Client: The target is a winged helix-turn-helix DNA-binding protein from Bacteroidales: MNYNANVGNDVGNDMNDREMQLINLIRKEPKITAKDIANILNLSKRQCERIIADLKNKGMLSRRGTNRTGYWKVEDL

The starting design is an 80-residue minibinder: SRTERRLRRLFRRIRRELRRASRRERRRIFRYAFLFLSNIEYEFPGRSFAEILRSRRFRRLLRKFERKVRAIARERRRRQ

Computed backbone of the complex, before any changes:
């Protein structure tokens, strides 16, 4: 019950779990690579990239900095 | 508890707001709810609901979420 954001939604529970796991990995390590995220969450490269793209499109995640100093920012509440 | 009642009132408010929300407003509400729940999971790993409700950090987070939801209603009223 702890994070049931899907009040009334039966289908999205697994996607919410992976999105939350990914966000929480980034909170712990903002410089984590998509490759490392995919390995930790047991996702393919494409699955991981799709989740990241969706979170960026929803305004929950952004890429900051330069190519050398890039990091992920979880947008603030 | 008092904090539990406050949380329940907030979710009742969210349901009311969603009935009237534009598509853009709905996306904002879902974004805030997602960010709220993800913060809880990050800050309170393995904690029971009762333990979370007693936390000052949770009450701060709940207040931030409340403000965001109320701002949507205020902005809507100003447009009308």

Where does it sit?

Consultant: Mainly through helix 2, it covers a hydrophobic target patch including Met20, Ile23, Leu55 and Met60, and hydrogen-bonds to nearby Arg27. Binder helices 2 and 4 surround the target's terminal Leu77. All structures and binding effects here are computed, not measured.

Client: With that as our reference, what about Phe30→Lys, Arg31→Glu and Leu61→Phe?

Consultant: Predicted affinity decreases sharply. Binder positions 30 and 31 lay by target Met60, and 61 against Leu77. The altered charges may suit that surface poorly, but the mutant has no reliable pose to inspect.

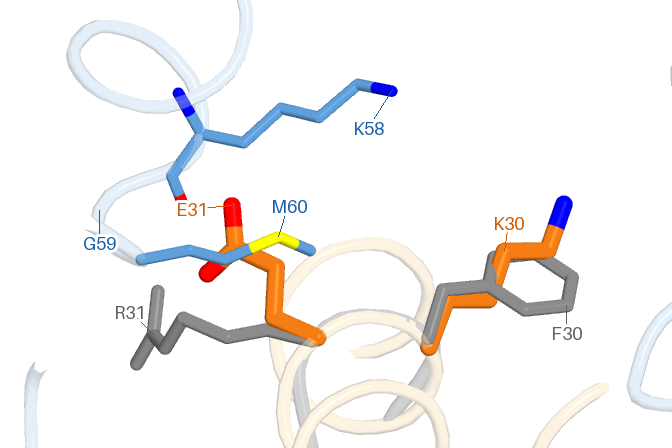
Arg31→Glu and Phe30→Lys overlaid on the earlier pose near Gly59 and Met60, with old side chains gray, new ones orange and target residues blue. Each close-up shows one of several predicted models, with close polar atoms joined by dashes; the text counts only contacts that most of the models share.

Client: And Glu41→Arg, in helix 2?

Consultant: This mutant scores far above the reference and replaces it. Glutamate only grazed target Met20 and Asn24; arginine forms a salt bridge with Asp17, so complementary charge probably helps. The binder also shifts, bringing its Phe11 against target Val7 and its Phe34 against Met15.

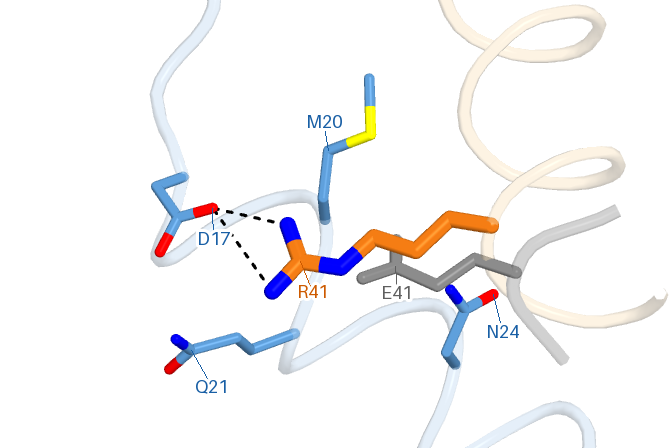
Glu41→Arg beside target Asp17, Met20 and Asn24.

Client: What about Tyr32→Asp, Leu37→His, Asn39→Asp and Phe65→Ala?

Consultant: It is expected to be a much weaker binder, and cannot be placed confidently. Binder Tyr32 and Phe65 covered target Leu77, Leu37 met Met20, and Asn39 hydrogen-bonded to Arg27. Stripping away so much hydrophobic surface is a plausible cause.

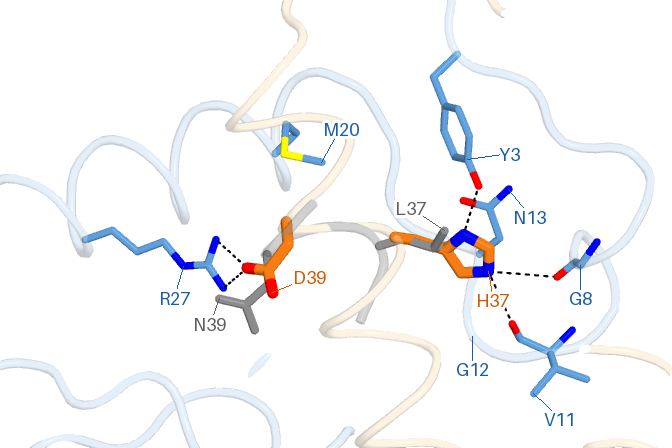
Leu37→His and Asn39→Asp with target Met20 and Arg27.

Client: Arg31→Gln, Ala33→Gly, Ser48→Thr and Phe65→Leu?

Consultant: Predicted affinity decreases. Gln31 hydrogen-bonds to the target's Gly59 backbone, but Gly33 loses target Val11 and Leu65 scarcely reaches Leu77. Loop position 48 makes no lasting contact either way. The pose shifts, and binder Phe34 loses Met15 and Ile23; lost packing may outweigh the new bond.

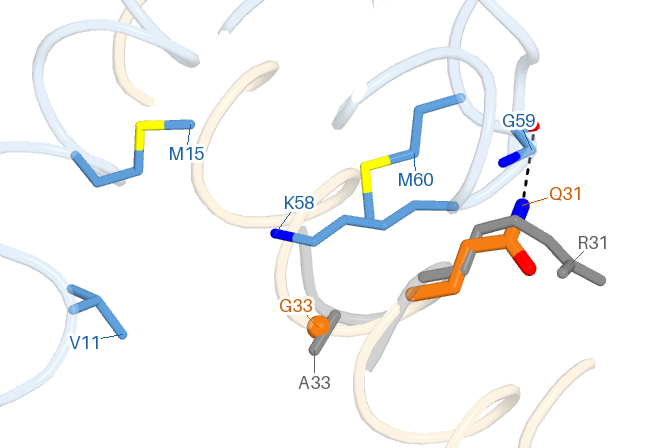
Arg31→Gln and Ala33→Gly with target Val11, Gly59 and Met60.

Client: How do Phe11→Leu, Phe34→Ile and Leu35→Tyr fare?

Consultant: They score far below the reference, with no dependable pose. Phe11, in helix 1, lay against target Val7 and Val11, Phe34 filled the hydrophobic patch, and Leu35 met Leu77. Smaller, branched isoleucine may fit the patch badly, though its effect isn't isolated.

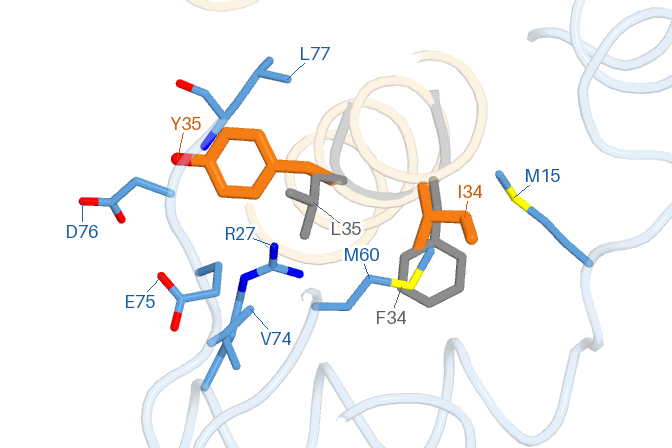
Leu35→Tyr and Phe34→Ile overlaid on the earlier pose near target Met60 and Leu77.

Client: And Leu35→Ala alone?

Consultant: Predicted affinity decreases steeply, and the placement becomes uncertain. This helix 2 leucine rested against target Leu77, and alanine's methyl group is probably too short to fill the same space.

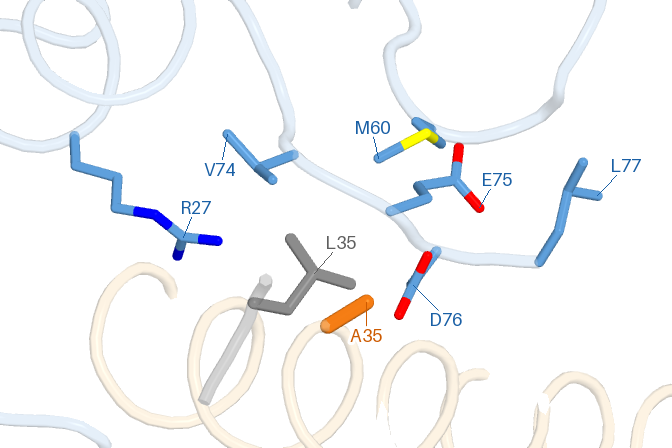
Leu35→Ala near target Met60, Glu75 and Leu77.

Client: What about its neighbor, Phe36→Ile?

Consultant: A much weaker binder is expected. Phenylalanine lay against target Leu77, whereas isoleucine meets target Ile40 in a different pose. The broad ring may help hold the original arrangement.

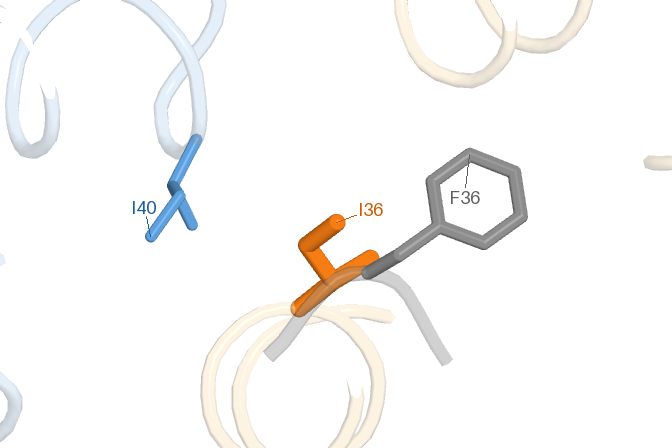
Phe36→Ile beside target Ile40, with the old binder overlaid on the new pose.

Client: Phe11→Gln, Arg31→Lys and Leu37→Phe?

Consultant: Predicted affinity increases, making this the reference. Gln11 keeps target Val7 and hydrogen-bonds to the Asn6 backbone, Lys31 retains Gly59 and Met60, and Phe37 trades Met20 for Tyr3 and Val7. Binder Leu35 gains Glu75, while Leu61 and Phe65 loosen from Leu77. A better fit to the target's N-terminal segment may explain the gain.

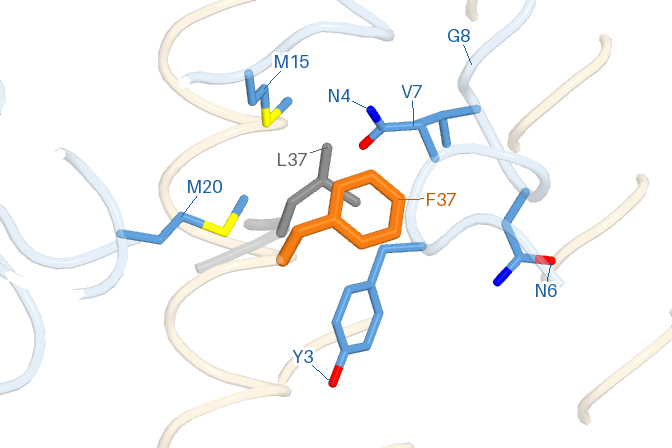
Leu37→Phe among target Tyr3, Val7 and Met20.

Client: What happens with Phe30→Thr, Asn39→Asp, Tyr42→Ala and Phe65→Leu?

Consultant: The mutant scores far below the reference and lacks a trustworthy pose. Binder Phe30 and Phe65 made only glancing contacts, but Asn39 hydrogen-bonded to target Arg27 and Tyr42 lay across Asn24, Arg27 and Lys28. Disturbing that cluster seems the likelier cause.

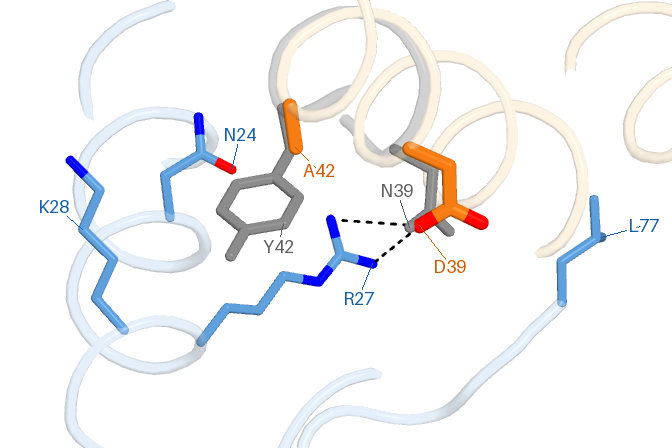
Tyr42→Ala and Asn39→Asp with target Asn24, Arg27 and Lys28.

Client: And Ile29→Leu, in helix 2?

Consultant: Predicted affinity is essentially unchanged, so the reference stays. Isoleucine just brushed target Val11 and leucine makes no persistent contact, consistent with a peripheral position.

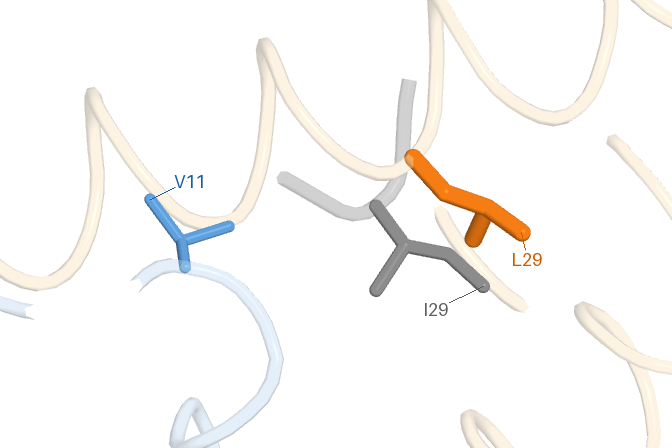
Ile29→Leu near target Val11.

Client: Lys31→Arg, Phe37→Leu and Phe65→Leu?

Consultant: This is expected to be a weaker binder. Position 31 keeps its partners and Leu65 meets target Leu77, but Leu37 exchanges Tyr3 and Val7 for Asn4. The pose shifts, and binder Leu35 loses Glu75. That suggests the ring at 37 is useful, without proving it.

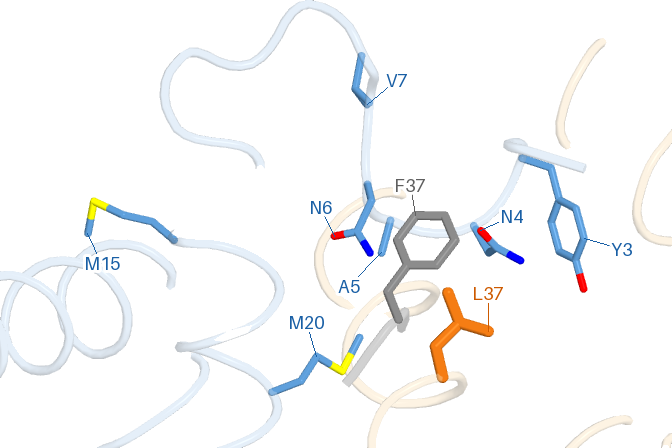
Phe37→Leu with target Tyr3, Asn4 and Val7.

Client: How about Ala33→Pro, Phe34→Val, Tyr42→Trp and Phe65→Lys?

Consultant: Predicted affinity decreases greatly, and no convincing pose emerges. Binder Ala33 touched target Val11, Phe34 the hydrophobic patch, and Tyr42 the helix bearing Arg27. Proline may distort helix 2, while valine probably underfills the patch.

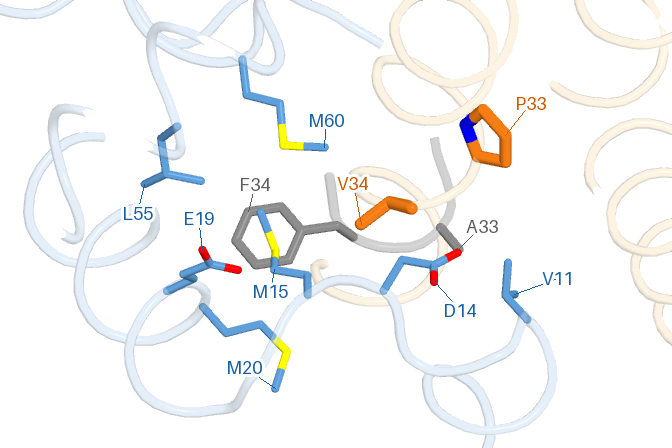
Phe34→Val and Ala33→Pro near target Val11, Met20 and Met60.

Client: Tyr32→Phe, Phe36→Tyr and Ser38→Pro?

Consultant: Together they score far below the reference, leaving the placement unresolved. Both original aromatics contacted target Leu77, while Ser38 hydrogen-bonded to Arg27 and, through backbone, to Asn24. Proline removes the hydroxyl and strains helices, making it the main suspect.

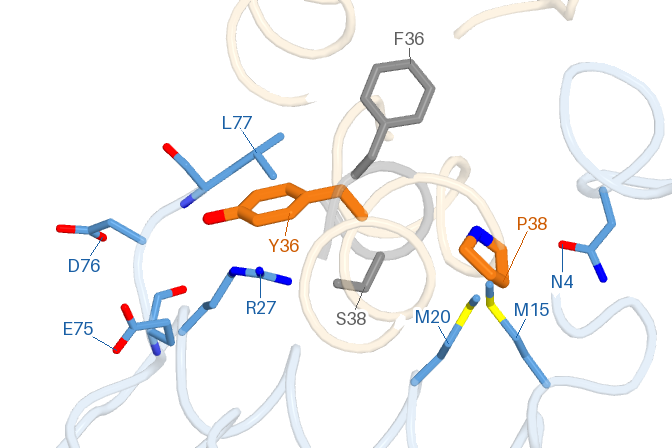
Ser38→Pro and Phe36→Tyr overlaid on the earlier pose near target Met20, Arg27 and Leu77.

Client: What of Leu7→Met, Phe34→Leu, Phe36→Met and Phe37→Leu?

Consultant: The expectation is a far weaker binder. In a shifted pose, Leu34 keeps only Met60 of the target patch, Leu37 loses steady contact, and Ser38 loses its bond to Asn24. Met36 still reaches target Leu77, and position 7 stays disengaged. The leucines probably cannot cover what the rings did.

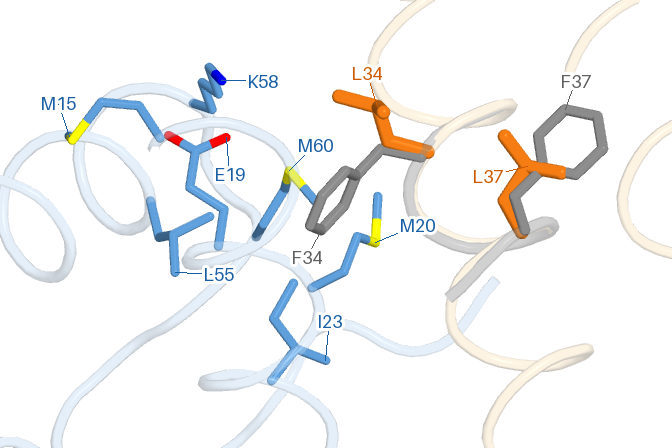
Phe34→Leu and Phe37→Leu with target Met20, Ile23, Leu55 and Met60.

Client: And the binder's Arg27→Ala, Asn39→Gln, Ile40→Val and Lys68→Arg?

Consultant: This mutant scores above the reference and takes its place. Gln39 keeps the hydrogen bond to target Arg27 and also rests against it, perhaps thanks to its extra length. Binder Leu35 gains a backbone hydrogen bond to that arginine, though Phe37 loses Tyr3. Arg68 maintains contact with target Leu77, and binder positions 27 and 40 have no stable partners. No substitution can take sole credit.

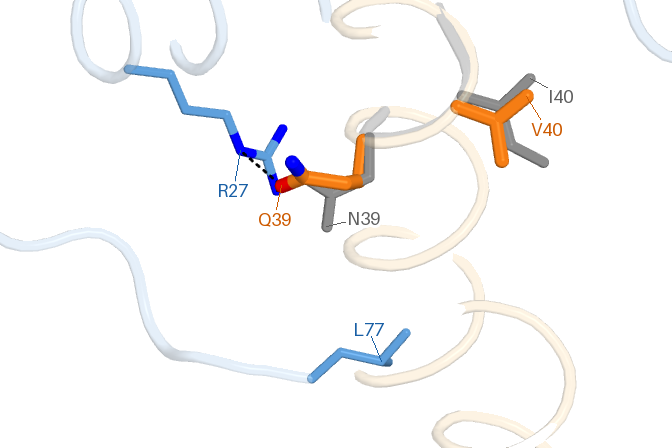
Asn39→Gln and Ile40→Val with target Arg27 and Leu77.

Client: Arg15→Leu, Tyr42→Ala and Arg68→Tyr?

Consultant: Predicted affinity decreases sharply. Helix 1 loses Arg15's salt bridge to target Asp10, and Ala42 hardly reaches Asn24 and Arg27. Tyr68 still meets target Leu77. Binder Leu35 and Gln39 let go of Arg27, and new contacts from Gln39 and Lys64 to the target's tail apparently fail to compensate.

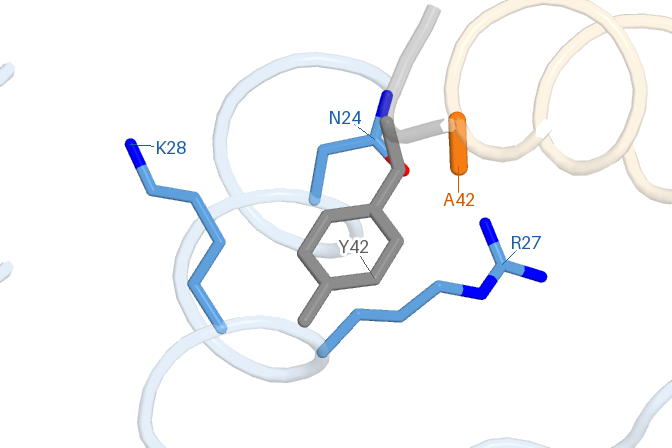
Tyr42→Ala beside target Asn24, Arg27 and Lys28.

Client: Which design comes out best overall?

Consultant: The one carrying Phe11→Gln, Arg27→Ala, Arg31→Lys, Leu37→Phe, Asn39→Gln, Ile40→Val, Glu41→Arg and Lys68→Arg. It has a confidently modelled interface and is expected to be a much stronger binder than the start: SRTERRLRRLQRRIRRELRRASRRERARIFKYAFLFFSQVRYEFPGRSFAEILRSRRFRRLLRKFERRVRAIARERRRRQ

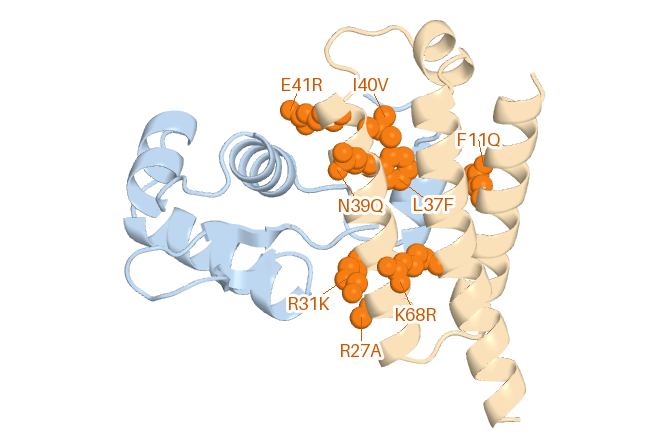
The final complex, with the target pale blue, the binder pale orange and side chains that differ from the start as orange spheres.

Client: So what does this target want from a binder?

Consultant: The predictions favor an intact helix 2 with large hydrophobic side chains: Phe34 in the target's Met20 and Met60 patch, Leu35 and Phe36 against Leu77, and Phe37 by Val7. Around the target's Arg27, they favor hydrogen bonds from Ser38 and Gln39, with Tyr42's ring alongside. They also favor positive charges facing target aspartates, with Arg41 at Asp17 and Arg15 at Asp10.

Single substitutions support Leu35, Phe36 and Arg41; the rest is inferred from combined changes. The predictions argue against shrinking the hydrophobic anchors or Tyr42, giving up those salt bridges, or putting proline into helix 2.